The binder covers a surface built mostly from strands, with a few adjoining loops, on a quercetin 2,3-dioxygenase C-terminal cupin domain-containing protein from Bacillaceae. This 70-residue minibinder pairs one strand with the target and rests two helices alongside. All structures and binding outcomes here are predictions, with no affinity measurements behind them.

Target sequence: MLYAKPTMKNPSKAGYLEAYHLETENTKFSIHTVVGGYEAFDGVNNKNRFAYVLRGIGTAIYTPEDKTVATLLEDVEVRVPAGQSFKMDGQLRYALVESSDEAKVLENRKEENTISKSGNDSTLIFVLNGMGNLVIDGKIHVLREETLAEVPANTTYELKGNFKYIIAKG

Starting binder: DEPPIRFEPRGDPSTPRGRRLRRIYEAAEELQRRGGLTAPELRAAVRRIIRRIYAEDLAANPDDPDALLQ

In silico complex, binder last:
Amino acid sequence: MLYAKPTMKNPSKAGYLEAYHLETENTKFSIHTVVGGYEAFDGVNNKNRFAYVLRGIGTAIYTPEDKTVATLLEDVEVRVPAGQSFKMDGQLRYALVESSDEAKVLENRKEENTISKSGNDSTLIFVLNGMGNLVIDGKIHVLREETLAEVPANTTYELKGNFKYIIAKG
Amino acid sequence: DEPPIRFEPRGDPSTPRGRRLRRIYEAAEELQRRGGLTAPELRAAVRRIIRRIYAEDLAANPDDPDALLQ
Repeated sequence: MLYAKPTMKNPSKAGYLEAYHLETENTKFSIHTVVGGYEAFDGVNNKNRFAYVLRGIGTAIYTPEDKTVATLLEDVEVRVPAGQSFKMDGQLRYALVESSDEAKVLENRKEENTISKSGNDSTLIFVLNGMGNLVIDGKIHVLREETLAEVPANTTYELKGNFKYIIAKG
Repeated sequence: DEPPIRFEPRGDPSTPRGRRLRRIYEAAEELQRRGGLTAPELRAAVRRIIRRIYAEDLAANPDDPDALLQ
């Protein structure tokens, strides 16, 4: 199943939540835009959080002392263990994966025939850059930048093309 | 004994854009390591680094499509 377009935006004080706000059994997936302010991650979350900056520039402010800062810009991966938090400031867009399992960033190269099978849960694939195809039962689904795909549980699939993506248990 | 928050640049070093993003991140990380900057100050300094690096890249290759799209 492809999630091909935004369904809603949910504005907040520091920005808004965009399309692909998807909640599966194991994962909450969302895309966030930060404009002119802070968006704090709640430290009471019992799930690991994986964030990937899609575009823009920001600053992460973290530590018990609130004095440690890190730069956020395109193609920066952030892993926030359960129970920890940080604040963001700036103008940026990022994907957020909240899961009891670890999300990963992988690369697919078109010279390789990659055939995989989802487990007892669905598999989420989010394209970070590049393009390609997802093939299930001979049907071709085009994957473009910022395409979110959910492969059903217990399903064999093939990835073709040159793209970098996030993979998570759905 | 909690594991730390991890920040990792994933720009593609085989492309000019990916190398530029890594150069920016490395320069920003150096400023972070020195300390003494608030978050707004660091962000302003990083924006200056970005402008400088894009200007240098355009001077070296005036037709660079990624630098022109800034």

Each variant makes substitutions in the incumbent, the best binder so far. They are carried forward only if the variant becomes the new incumbent.

## Variant 1: E8D+R17L+R43M

Does E8D+R17L+R43M reduce binding to the target?

Result: Yes, predicted binding falls sharply, and no reliable pose emerges. In the incumbent, strand residue Glu8 pairs its backbone with the target's Glu77, while helical Arg17 and Arg43 form salt bridges to the target's Glu74 and Asp89. Leucine and methionine cannot make those bridges, but this variant isolates no single cause.

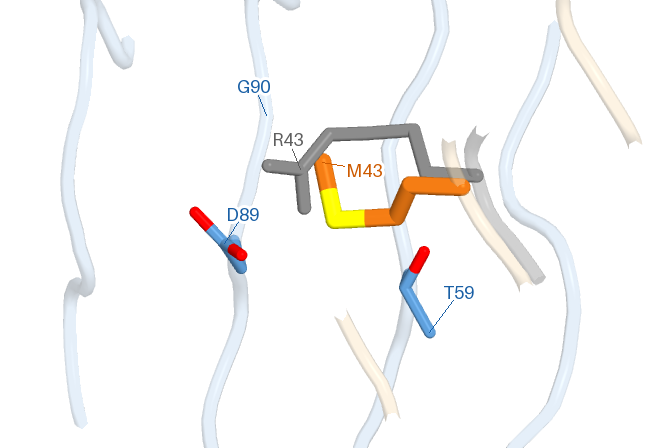
R43M overlaid on the incumbent's pose near Thr59, Asp89 and Gly90, with the old side chain gray, the new one orange and target residues blue. Dashes in these pictures mark polar contacts in a single prediction; some don't hold up in repeat predictions, and the text doesn't count them.

## Variant 2: F7L

Would you expect F7L to loosen this binder's hold?

Result: No, the modelled hold is about unchanged. From the binder's strand, Phe7 touches the target's Ala60, Tyr62, Ala70, Leu72 and Val78. Leucine keeps Tyr62 and Val78 and adds Phe86, suggesting that this hydrophobic patch does not require a ring here.

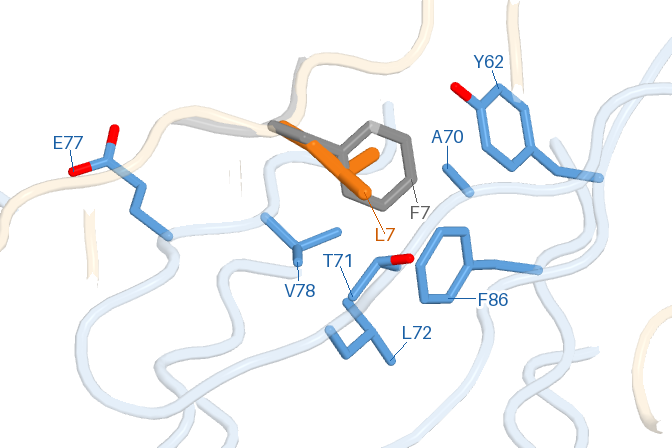
F7L among the target's Tyr62, Ala70, Leu72, Val78 and Phe86.

## Variant 3: L42A

Does L42A reduce the binder's affinity?

Result: No, predicted affinity seems steady. Leu42, in the binder's second helix, leans on the target's Val69, whereas alanine only grazes Thr59. That hydrophobic contact appears dispensable.

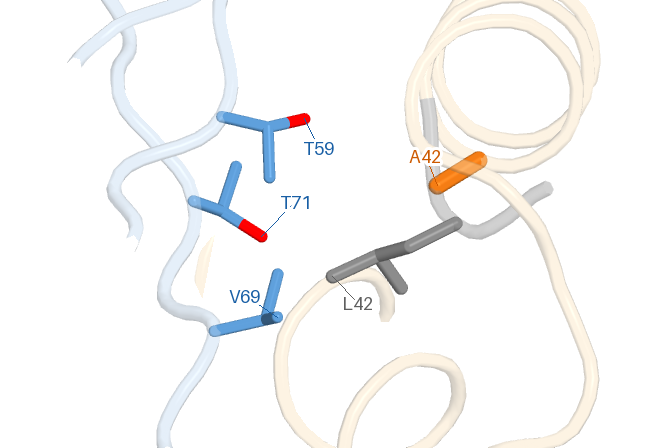
L42A near the target's Thr59, Val69 and Thr71.

## Variant 4: E8D

True or false: the E8D variant binds less tightly than the incumbent.

Result: True, it is predicted to bind far less tightly, with no dependable placement. Aspartate suits strands poorly and holds its charge nearer the backbone, which may upset pairing with the target's acidic Glu77. This substitution alone could account for variant 1.

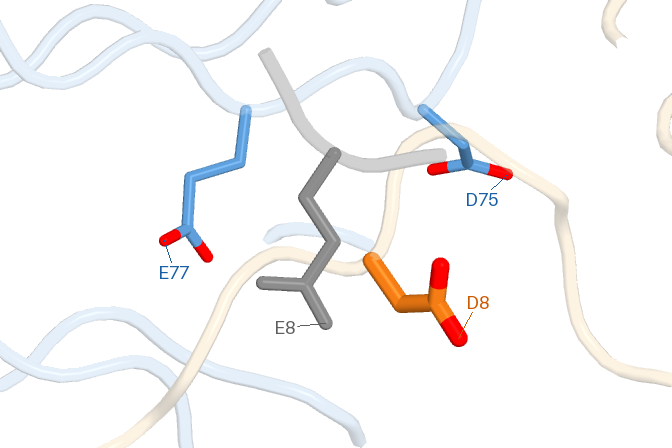
E8D overlaid on the incumbent's pose beside the target's Asp75 and Glu77.

## Variant 5: E8P

What verdict would you give E8P for binding?

Result: Strongly unfavourable; computed binding drops and the pose becomes uncertain. Proline removes the like charge beside the target's Glu77, but it lacks an amide hydrogen and constrains the backbone, probably disrupting the strand pairing.

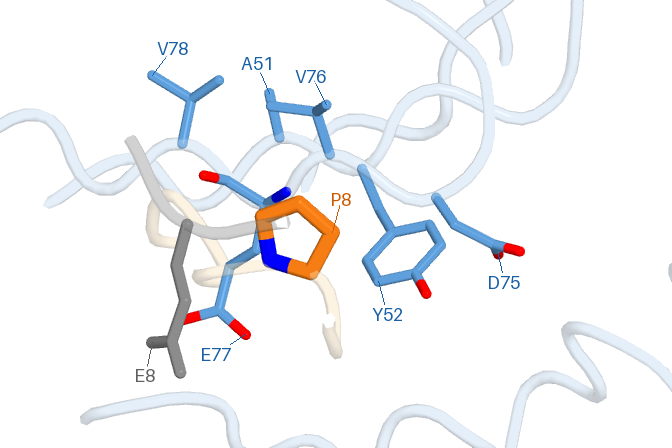
E8P overlaid on the incumbent's pose near the target's Val76, Glu77 and Val78.

## Variant 6: L21I

Does L21I reduce binding to the target?

Result: No, predicted binding holds. Leu21, in the binder's first helix, rests against the target's Glu74. Isoleucine touches neighbouring Asp75 instead, and its similar size presumably lets it fit.

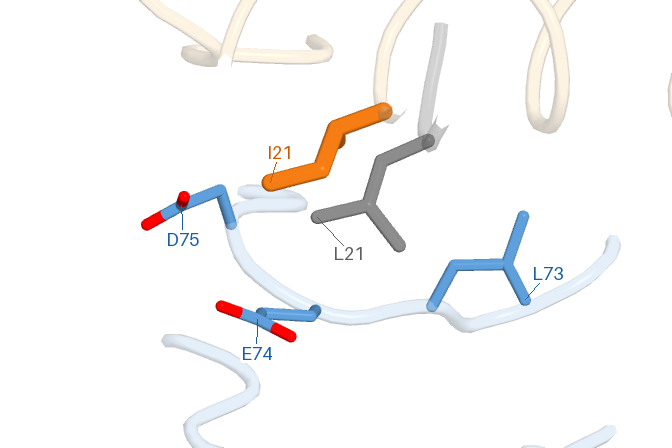
L21I beside the target's Leu73, Glu74 and Asp75.

## Variant 7: R43S

Would you expect R43S to loosen the hold?

Result: No, the computed hold is much the same. The binder's Arg43 lies against the target's Asp89 and Gly90, forming a salt bridge with the former. Serine gives this up and merely brushes Thr59, so the bridge seems to contribute little.

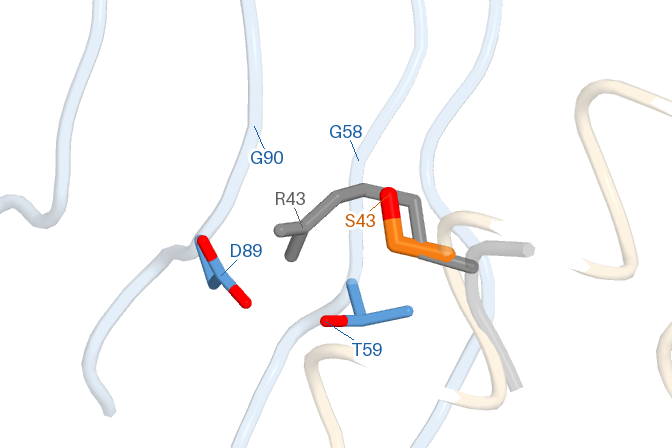
R43S near the target's Thr59, Asp89 and Gly90.

## Variant 8: R6Y

Does R6Y reduce the binder's affinity?

Result: No, modelled affinity stays level. Arg6, in the binder's strand, hydrogen-bonds backbone to backbone with the target's Arg79. Tyrosine preserves that link and adds packing and another hydrogen bond to Arg79, without evident benefit.

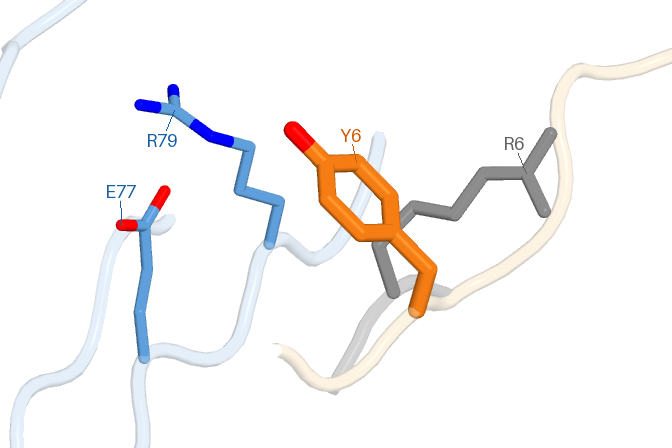
R6Y alongside the target's Glu77 and Arg79.

## Variant 9: R10Y

True or false: the R10Y variant binds less tightly than the incumbent.

Result: True, predicted binding is much weaker, with no trustworthy pose. The binder's loop residue Arg10 nestles against the target's Tyr52, Glu77 and Val105, forms a salt bridge with Glu77, and hydrogen-bonds through its backbone to Asp75 and Lys164. A broad, rigid ring may not fit where flexible arginine does.

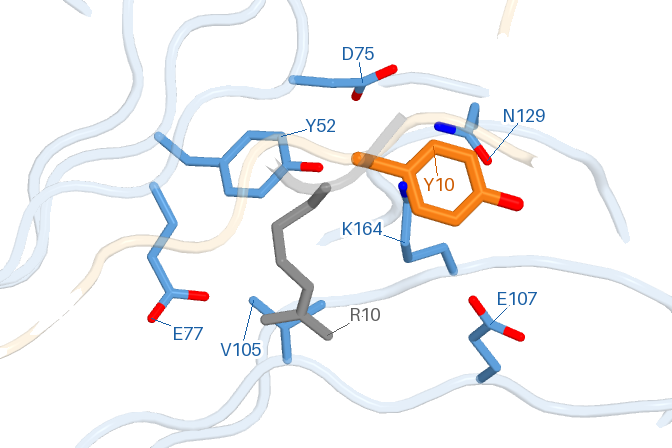
R10Y overlaid on the incumbent's pose among the target's Tyr52, Asp75, Glu77, Val105 and Lys164.

## Variant 10: L21F

What verdict would you give L21F for binding?

Result: Strongly unfavourable; modelled binding goes down, leaving no convincing complex. Since both leucine and isoleucine fit beside the target's Glu74 and Asp75, phenylalanine is plausibly too bulky.

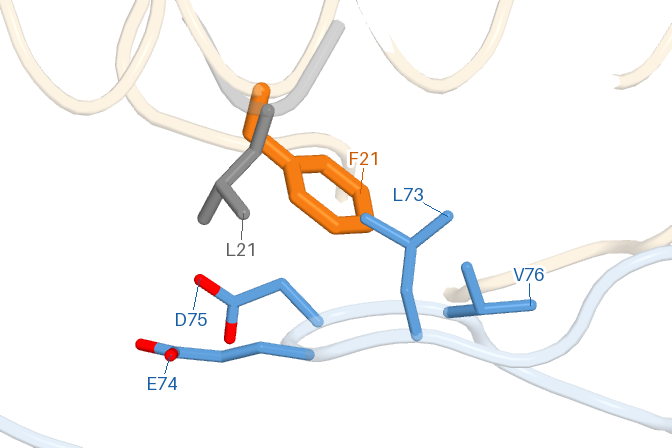
L21F overlaid on the incumbent's pose by the target's Leu73, Glu74, Asp75 and Val76.

## Variant 11: R6H+E8D+A39L

Does R6H+E8D+A39L reduce binding to the target?

Result: Yes, predicted binding falls steeply, and the binder cannot be reliably placed. Two substitutions alter the paired strand, and the third enlarges second-helix Ala39, which sits against the target's Thr59 and Ile61. E8D is damaging by itself, so the others cannot be judged.

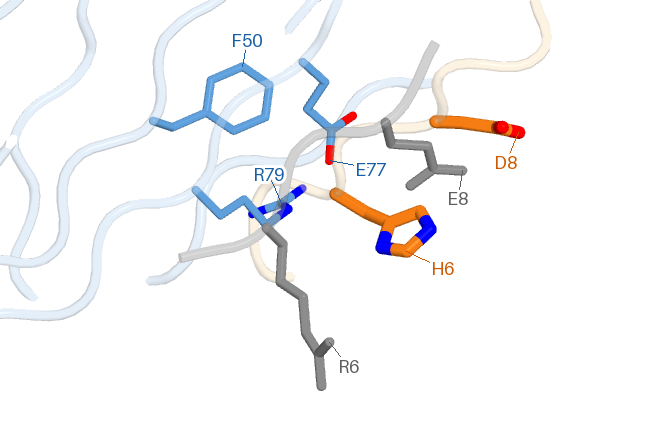
R6H and E8D overlaid on the incumbent's pose near the target's Phe50, Glu77 and Arg79.

## Variant 12: E8A

Would you expect E8A to loosen the hold?

Result: No, the predicted hold is essentially unchanged. Alanine keeps the backbone bond to the target's Glu77 and packs against it. Removing the like charge brings no clear gain, so binder position 8 seems to matter chiefly for its backbone, which aspartate and proline probably disturb.

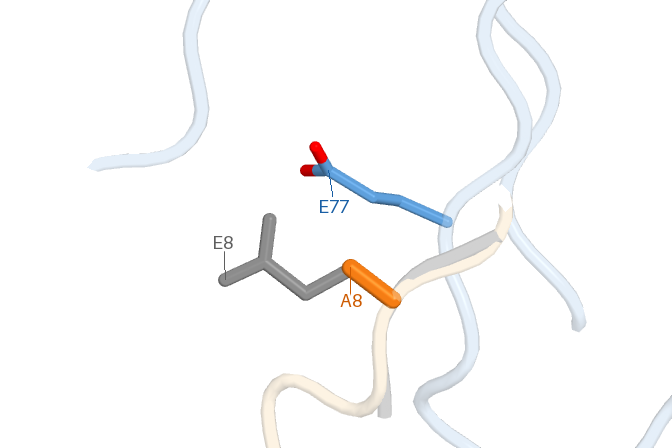
E8A beside the target's Glu77.

## Variant 13: I50V

Does I50V reduce the binder's affinity?

Result: No, computed affinity seems steady. Ile50, in the binder's second helix, meets the target's Ile57, which the shorter valine scarcely reaches. Close packing here looks optional.

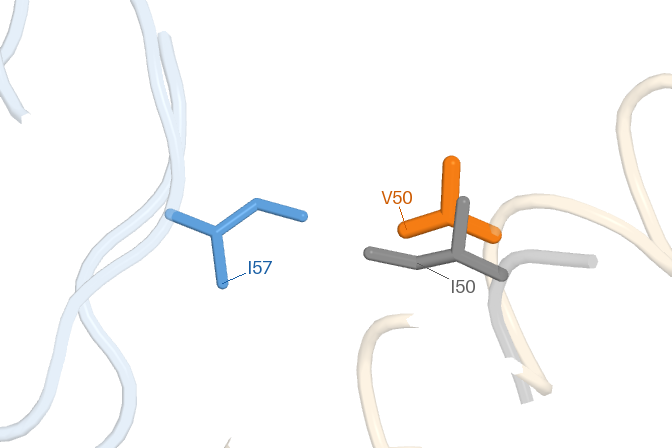
I50V next to the target's Ile57.

## Variant 14: I5E

True or false: the I5E variant binds less tightly than the incumbent.

Result: True, it is expected to bind far less tightly, and no clear pose is found. Ile5, in the loop before the binder's strand, sits against the target's Tyr62 and Val80. Burying a charge on this hydrophobic surface is probably costly.

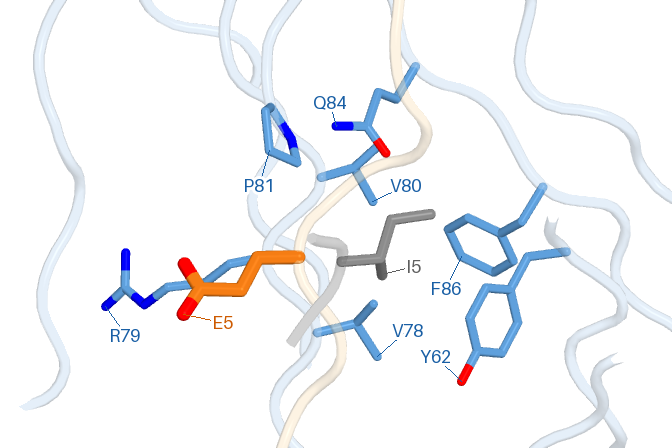
I5E overlaid on the incumbent's pose near the target's Tyr62, Val80 and Phe86.

## Variant 15: I5W

What verdict would you give I5W for binding?

Result: Favourable; predicted binding goes up, and this variant becomes the incumbent. Tryptophan keeps the target's Tyr62 and Val80 and also reaches Ile61, Val69 and Phe86. The binder's Pro3 shifts from the target's Pro81 and Gln84 to Tyr62. The large ring likely helps by covering more hydrophobic surface.

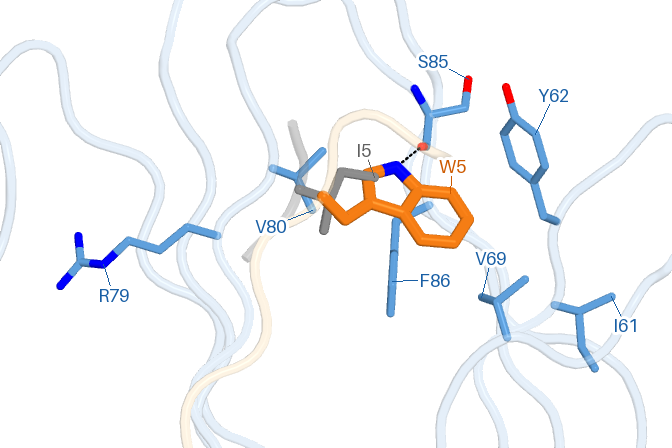
I5W among the target's Ile61, Tyr62, Val69, Val80 and Phe86.

## Variant 16: F7V

Does F7V reduce binding to the target?

Result: No, it increases predicted binding, and F7V joins I5W in the incumbent. Valine retains the target's Ala70, Leu72 and Val78, while the binder's Trp5 takes over Ala60 and leaves Ile61. Valine favours strands and may give tryptophan more room. The earlier F7L had isoleucine as this neighbour, so the two are not directly comparable.

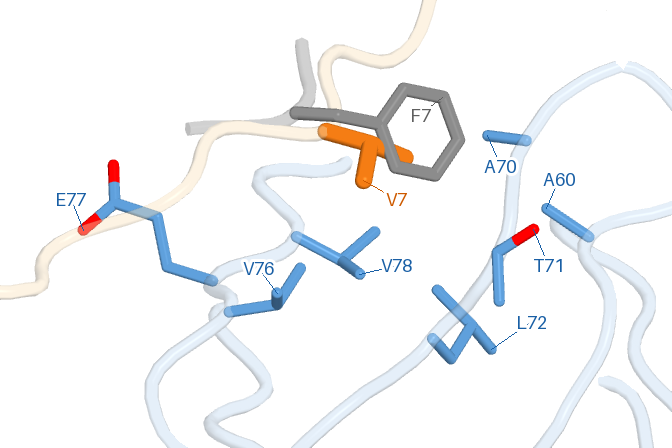
F7V near the target's Ala60, Ala70, Leu72 and Val78.

## Variant 17: P3F+D12Y+R17K

Would you expect P3F+D12Y+R17K to loosen the hold?

Result: Yes, the modelled hold loosens greatly. In the binder's loops, Phe3 adds the target's Val69 to its Tyr62 contact, and Tyr12 trades a salt bridge with the target's Arg109 for packing on Lys164. Lys17 keeps the bridge to the target's Glu74 but loses one to Asp75. The binder's Arg10 also loses its backbone bond to Lys164. Any of these changes could contribute.

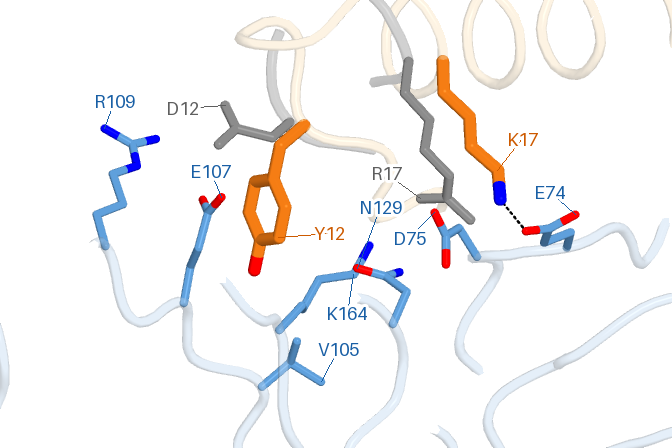
D12Y and R17K near the target's Glu74, Asp75, Arg109 and Lys164.

## Variant 18: R10A+I24M+L68I

Does R10A+I24M+L68I reduce the binder's affinity?

Result: No, predicted affinity seems to increase, and all three substitutions enter the incumbent. Ala10 gives up the salt bridge to the target's Glu77 but escapes repulsion from Arg79. It packs against Tyr52, Asp75, Glu77 and Val105 and keeps the backbone bonds to Asp75 and Lys164. First-helix Met24, like isoleucine, only skims the target's Leu73, and binder position 68 makes no lasting contact either way. No substitution is isolated for credit.

The bridges to the target's Arg109 and Asp75 vanish here too, so their loss is a doubtful explanation for variant 17.

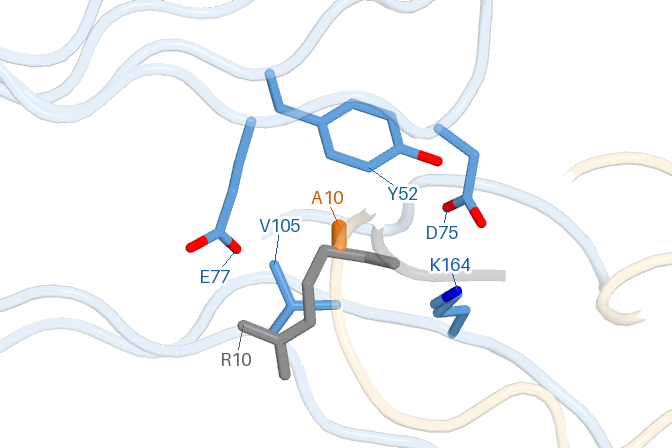
R10A among the target's Tyr52, Asp75, Glu77, Val105 and Lys164.

## Variant 19: R6P+P9T+L21K

True or false: the R6P+P9T+L21K variant binds less tightly than the incumbent.

Result: True, computed binding is far weaker, with no credible pose. Proline at binder position 6 could disrupt pairing with the target's Arg79. Threonine replaces a strand proline that only grazes the target's Asp75, Val76 and Glu77, while lysine replaces leucine against Glu74 and Asp75. Their effects cannot be separated.

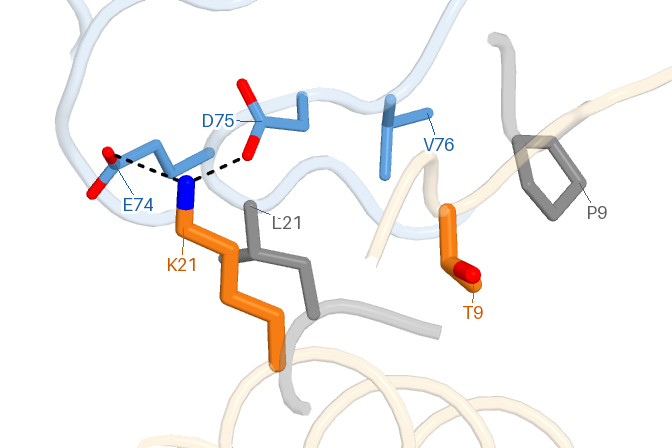
L21K and P9T overlaid on the incumbent's pose near the target's Glu74, Asp75 and Val76.

## What this target wants

The best design carries I5W+F7V+R10A+I24M+L68I and is predicted to bind far better than the starting binder, with a confidently modelled interface.

Final binder: DEPPWRVEPAGDPSTPRGRRLRRMYEAAEELQRRGGLTAPELRAAVRRIIRRIYAEDLAANPDDPDAILQ

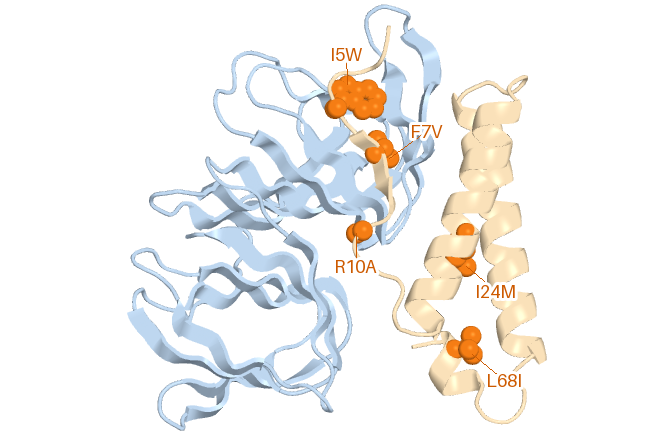
The whole final complex, with the target pale blue, the binder pale orange and side chains that differ from the start as orange spheres.

The predictions favour a large hydrophobic side chain at binder position 5, where tryptophan covers the target's Ala60, Ile61, Val69, Val80 and Phe86. Beside it, a compact valine at position 7 suits the target's Ala70, Leu72 and Val78.

They also favour intact backbone pairing from binder positions 6, 8 and 10 to the target's Arg79, Glu77 and Asp75. Position 6 accepts arginine or tyrosine, and position 8 glutamate or alanine. Position 10 accommodates arginine or alanine, the latter tested only in combination.

On the helices, the models favour leucine or isoleucine at binder position 21, while positions 42, 43 and 50 each tolerate a smaller residue. The substitutions they argue against are glutamate at 5, aspartate or proline at 8, tyrosine at 10 and phenylalanine at 21.